# Tuning a minibinder against a Campylobacter avium formyltransferase domain

The starting design was a 70-residue minibinder that rested two helices and a C-terminal tail against a formyltransferase domain-containing protein from Campylobacter avium. All structures and binding outcomes here were computed, and none was measured.

Target sequence: MKIAILSSKNQWFLPYAKKLAKRLKNCELFTEEKELLNKNFDILFILSYHKILSKNILKNNKHNIVIHASNLPKGKGFAPFFHQILEGKNEIVFTLFEADESADHGKFYMKDKLKLTGFELYNELRKKQGDFVIKMALNFVKNHKVLKPKAQKGKESFYKRRYPKDSELNINKSIKENFNLLRICNNTDFPAFFYIKNQKYIVKIYKEKDKIFKKER

Starting binder: MSEPTEEEKELAARMIEKLAKELPKTIKEYLKAGGEDKENLLNKIYYLIEVMKQLAAFIENGDDVFDYDF

Here is the predicted structure of the unmutated complex.
Amino acid sequence: MKIAILSSKNQWFLPYAKKLAKRLKNCELFTEEKELLNKNFDILFILSYHKILSKNILKNNKHNIVIHASNLPKGKGFAPFFHQILEGKNEIVFTLFEADESADHGKFYMKDKLKLTGFELYNELRKKQGDFVIKMALNFVKNHKVLKPKAQKGKESFYKRRYPKDSELNINKSIKENFNLLRICNNTDFPAFFYIKNQKYIVKIYKEKDKIFKKER
Amino acid sequence: MSEPTEEEKELAARMIEKLAKELPKTIKEYLKAGGEDKENLLNKIYYLIEVMKQLAAFIENGDDVFDYDF
């Protein structure tokens, strides 16, 4: 069985794509879709990839698989994992489905639920998300011949794209009320912040046991 | 990594056309809806516009289409 992974070089998932590739026999990792031209795979995993894929690439594979962090057709669109955390959810359904030219509309093969403590910060959230995607991908490789695709059913819903400005804390709410926003903010790349008048203040959050607590960052 | 090919630009343009055809229908539904359905339809409108904007930037200078930093 020939397996490929397509994952963007400059996105958060790449280390997890590499980890998945090491766990699979006869698996190749690609970072550009043009590398897939004139190649055929039993399974192509398309995980956190930055470009649309043409039929010329998709037609060459028996399965083209995407894993989305929502209970499709609910939570189509952007950043479904973080949007659900902002909503206060601690159980997040992931949907594994067949890709087509349309995002988030293919038939699904499996759903599985990731349980969170409610206390994870950004790095832990990304690790749990990435490891869970790996788990679902490995499960599909093992069981794909007996899994039957099912149509998505029910009312769809959408999440808007998030921007760095959406990391603004509400200064009129408690730390507890802002906590889920603090959890999804990246201390380095997209930190939380607030304003007092016209002055912007950056907020970084750490757990007490984080060894990266240094004198200056 | 570089500028998009003519084939890639043509694919992106066809996707823009497909998404643009959905937008008037979605707006009509939004104007008639209330409550939670209205909020969801507004989110769909923003989704359609955002994807078309990203596809246009791709056509112009090869920007990433699905670059989800969050």

On the binder's first helix, L11 and M15 leaned on target I52. The second helix followed the target loop from K155 to Y163 and set Y47 against target F78. The tail made backbone hydrogen bonds with target H50 and ended with F70 beside target P164 and F190.

Each variant was compared with the parent, the best design up to that point. Below, target residues are labelled as such, and all others belong to the binder.

## 1. D37E+E50Y+F66L

D37E+E50Y+F66L was a predicted regression from the parent. E37 kept the salt bridge to target K155. Y50 still touched target F78 and R161 but gave up the salt bridge to R161 and the hydrogen bond to target Y163. The smaller L66 held target H50 while losing Q11, K51 and I52. Either set of losses could have mattered.

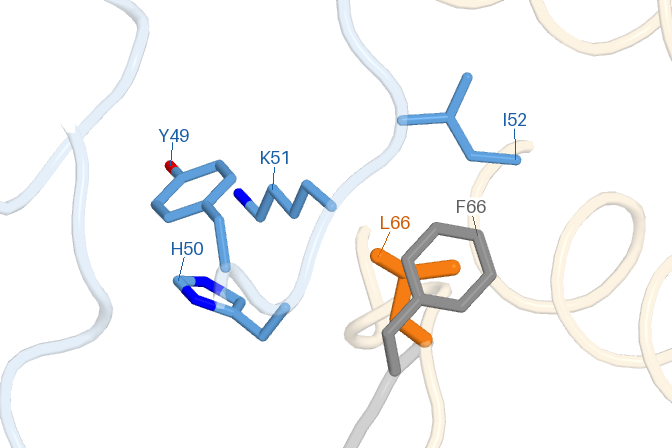
F66L beside target H50, K51 and I52, with the old side chain gray, the new one orange and target residues blue. These views use one predicted model apiece and draw its polar contacts as dashes; only those that persist from model to model count as bonds in the text.

## 2. K44R+F70I

With K44R+F70I, the binder was predicted to underperform the parent. R44 reproduced lysine's salt bridge to target E156 and its contact with target F158. I70 left the patch around target P164 for target F13 and V133, hydrogen-bonding through its backbone to target Q129. Meanwhile F66 lost its bond to target Q11. These exchanges did not clearly explain the drop.

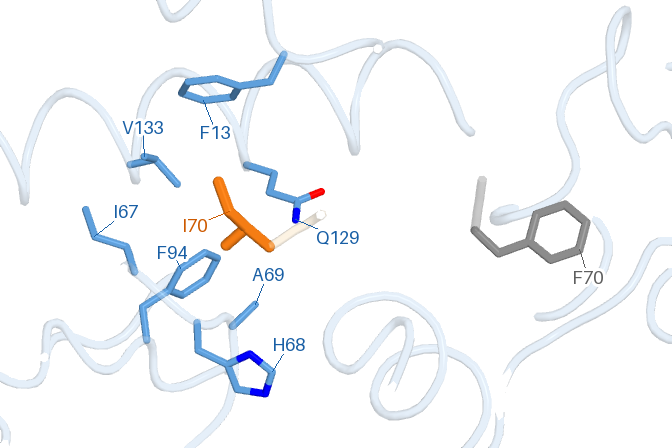
F70I near target F13, Q129 and V133, with the old binder laid onto the new pose.

## 3. E3M+F70V

Against the parent, E3M+F70V likely won on predicted binding, and both mutations were kept. Position 3 had no lasting target contact before or after. The pose shifted, and V70 settled among target W12, F13, L47 and S48, with a backbone hydrogen bond to target Q129.

A compact hydrophobic side chain plausibly suited this largely nonpolar pocket, although the mutations were not tested separately. The gain came despite E7 losing its hydrogen bond to target N56 and F66 losing those to target Q11 and H50.

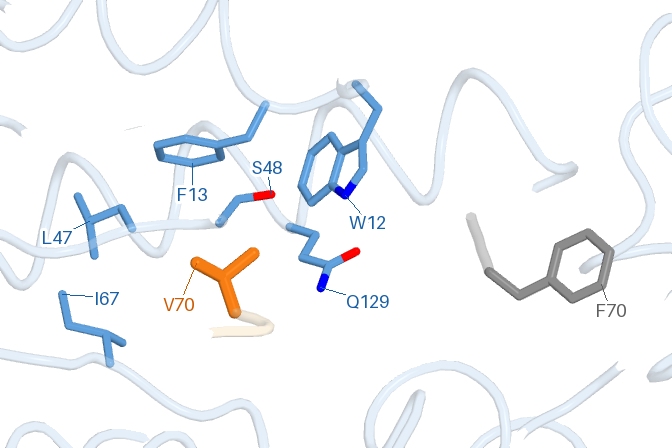
F70V among target W12, F13, L47 and S48, with the old binder laid onto the new pose.

## 4. N40M+Y46D+D69Y

The N40M+Y46D+D69Y variant's modelled hold on the target was far looser than the parent's. M40 spread from target S157 onto E156 and F158. D46 stayed against target K160, offering a charge where a broad ring had been. Position 69 only grazed the target as either residue. The contacts did not account for so large a decline.

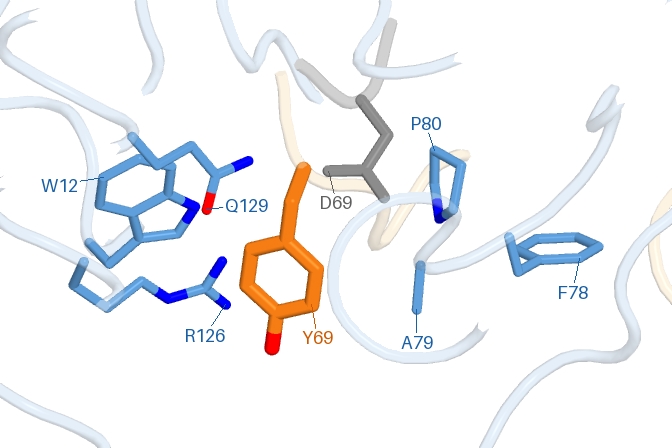
D69Y near target A79, P80 and R126.

## 5. V51M+D64W

For V51M+D64W, the predicted binding outlook was negative. M51 touched target F78 as valine had, and W64 added target I52 to its contact with H50. However, the pose moved, V65 lost its backbone hydrogen bond with target H50, and V70 slipped off target L47. The bulky indole may have displaced the tail.

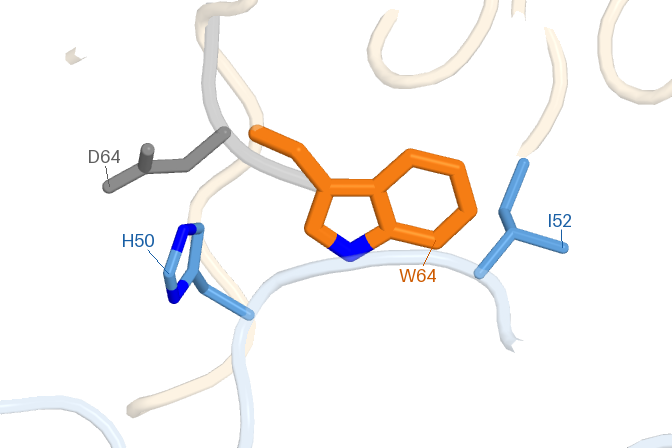
D64W beside target H50 and I52.

## 6. F58Y+D64W

F58Y+D64W came out as a predicted step back from the parent. Y58 reached target K51, whereas F58 had no stable contact in this parent. W64 lay against target H50 and K51, and L11 lost target I52. Tryptophan at 64 had now accompanied two setbacks, suggesting that a small acid suited this spot near histidine and lysine better.

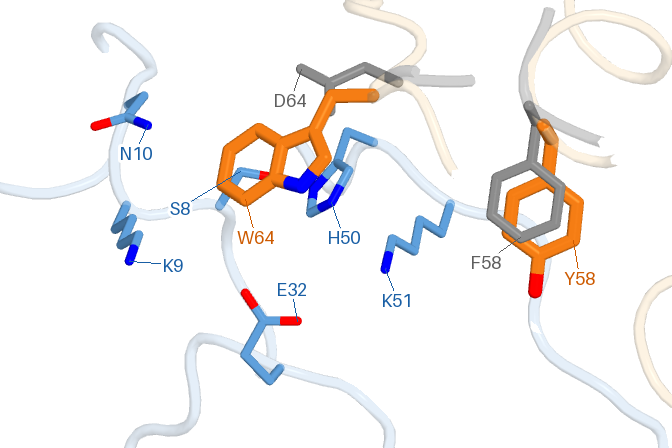
D64W and F58Y near target H50 and K51.

## 7. V51F+L55I

The binder carrying V51F+L55I was expected to fall short of the parent. I55 preserved leucine's contact with target I52, but F51 lost target F78 and found nothing in its place. The rigid ring may have been unable to fit where valine and flexible methionine both made contact.

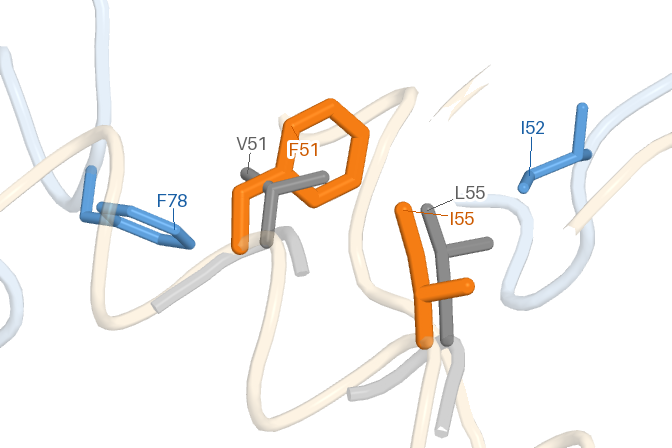
L55I and V51F with target I52 and F78.

## 8. F58Y+F66S+D67M

F58Y+F66S+D67M likely beat the parent on computed binding and became the new parent. Y58 now lay across target K51 and I52. S66 surrendered phenylalanine's contacts with target Q11 and H50 and merely brushed target F78. M67 reached target A103, where aspartate had engaged nothing consistently.

V65 also gained target K51, and V70 traded its close contact with target S48 for a backbone hydrogen bond. Removing a ring and a charge may have let the tail settle, but no single mutation could be credited.

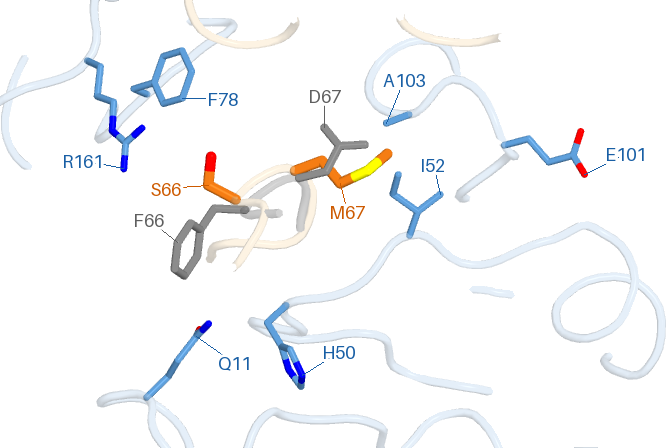
D67M and F66S near target H50, F78 and A103.

## 9. E7S+N40L

Judged against the parent, the predicted grip of E7S+N40L was neither firmer nor looser, so the parent stayed. S7 lost the hydrogen bond that E7 had regained with target N56. L40 could not reproduce asparagine's bonds to the backbone of target E156 and F158, and N43 also let go of target F158. These bonds appeared dispensable here, or their loss was offset in ways the contacts did not show.

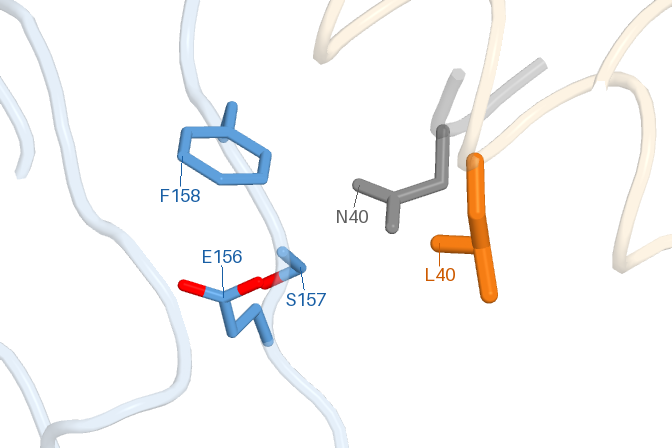
N40L beside target E156, S157 and F158.

## 10. K44F+D64Q

The computed outlook for K44F+D64Q was unfavorable. F44 stayed against target F158 but could not form lysine's salt bridge with target E156. Q64 kept target H50 and added a hydrogen bond to target Q11. Losing the ion pair was a plausible cost, though the acid at 64 disappeared too.

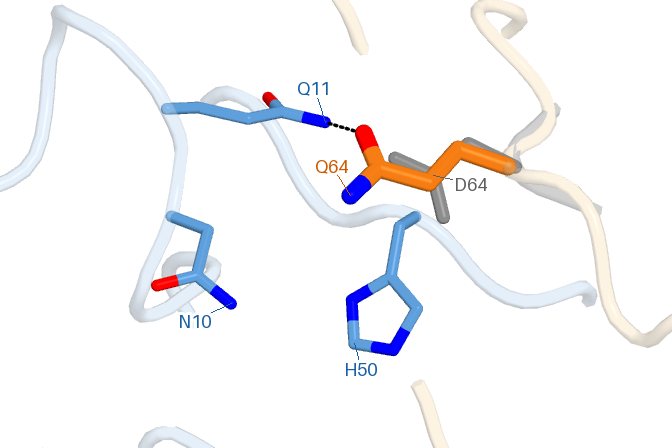
D64Q near target N10, Q11 and H50.

## 11. E50W+Y58F

E50W+Y58F registered as a predicted regression. W50 covered target F78 and R161 but lost target Y163, whose hydrogen bond passed to Y46. Without its hydroxyl, F58 retained target I52 but not K51. V51 and L55 also lost target F78 and I52, respectively. As with E50Y, a large ring may have crowded out neighboring V51.

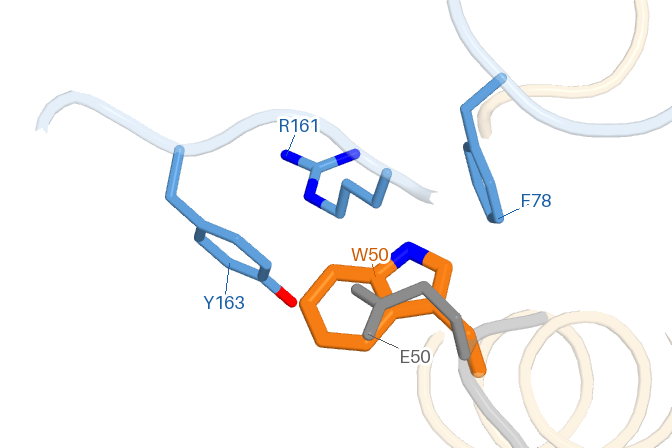
E50W beside target F78, R161 and Y163.

## 12. M3E+V70F

With M3E+V70F, which reversed variant 3, the binder was predicted to trail the parent. M3 had only skimmed target K51, and E3 made no persistent contact. F70 occupied valine's pocket and additionally touched target S48 and I67, but its backbone hydrogen bonds to target S48 and Q129 vanished. Filling the pocket further may have pushed the backbone out of position.

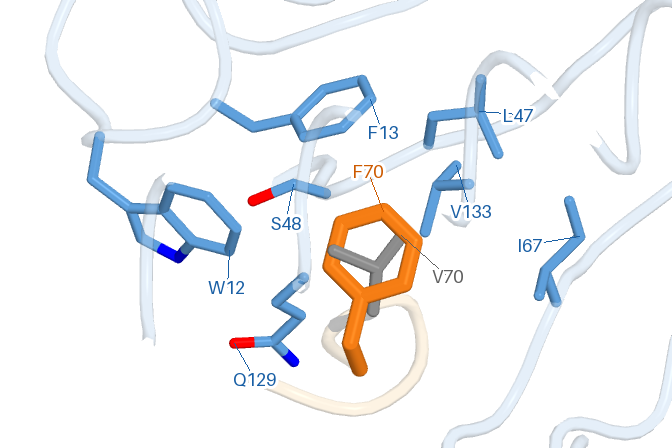
V70F among target W12, F13, L47, S48 and Q129.

## 13. E8L+V51M

Against the parent, E8L+V51M was a likely win in predicted binding, and both mutations were carried forward. E8 had formed a salt bridge with target K51 but sat close to the like-charged target E33. L8 removed that repulsion and rested against E33. Target K51 instead paired with D64 and the backbone of G62.

M51 kept target F78, which S66 now also engaged, while L55 lost target I52. Relieving the charge clash was an appealing explanation, though methionine may have contributed.

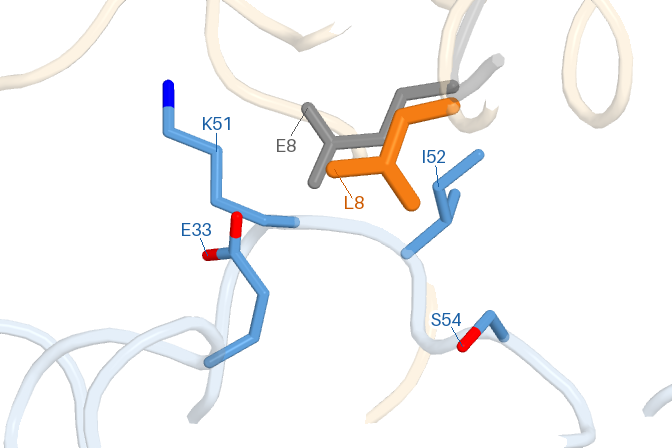
E8L near target E33, K51 and S54.

## 14. N40Y+Y68F

N40Y+Y68F had a looser modelled hold than the parent. F68 preserved tyrosine's contacts with target I46, Y49, L53 and V66, along with its backbone bond to target S48. Y40 lost all of asparagine's contacts with target E156, S157 and F158, and L8 left target E33. Since N40L had shed the same hydrogen bonds in a tie, those alone were an incomplete explanation.

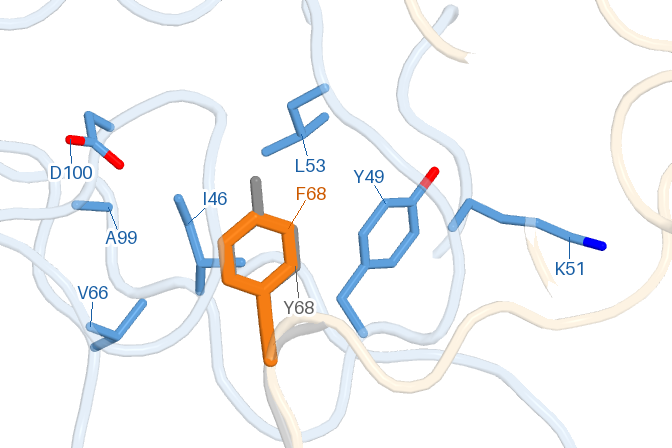
Y68F among target I46, Y49, L53 and V66.

## 15. L11W+E50D

For L11W+E50D, predicted binding pointed downward. W11 kept target I52 and traded S54 for K55, E101 and a hydrogen bond to the target L53 backbone. D50 still touched target F78 but lost R161 and Y163, probably because aspartate was too short. D64 also lost its salt bridge to target K51, and D69 its hydrogen bond to target H50.

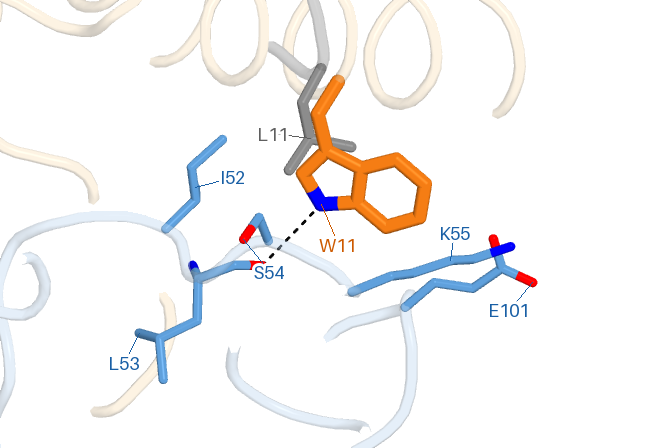
L11W near target I52, L53, K55 and E101.

## The best design and what the target wants

Variant 13 was the overall best, with a confidently modelled interface and predicted binding far better than the start's. It carried E3M+E8L+V51M+F58Y+F66S+D67M+F70V.

Final binder: MSMPTEELKELAARMIEKLAKELPKTIKEYLKAGGEDKENLLNKIYYLIEMMKQLAAYIENGDDVSMYDV

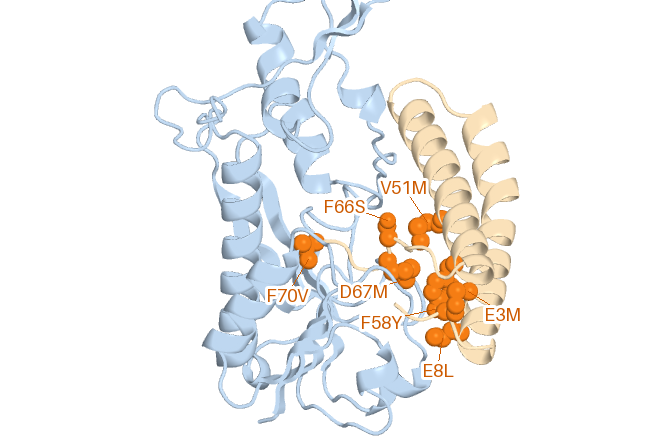
The whole final complex, with the target pale blue, the binder pale orange and side chains that differ from the start as orange spheres.

Mutations always came in groups, so individual preferences remained inferences. On the first helix, the predictions favored hydrophobic L11 and M15 against target I52, and uncharged leucine at 8 beside target E33. On the second, they favored Y47 and M51 against target F78, Y58 across target K51 and I52, and complementary charges: D37 for target K155, K44 for E156 and E50 for R161. Glutamate at 50 also reached target Y163, and every replacement appeared in a losing variant.

In the tail, the predictions favored an acid at 64 near target K51, a small residue at 66 alongside methionine at 67, tyrosine at 68 against target I46, Y49, L53 and V66, and compact valine at 70 by target W12, F13 and L47. They argued against adding large rings at 50, 51, 64 or 70, where extra bulk repeatedly came with the loss of existing contacts or backbone hydrogen bonds.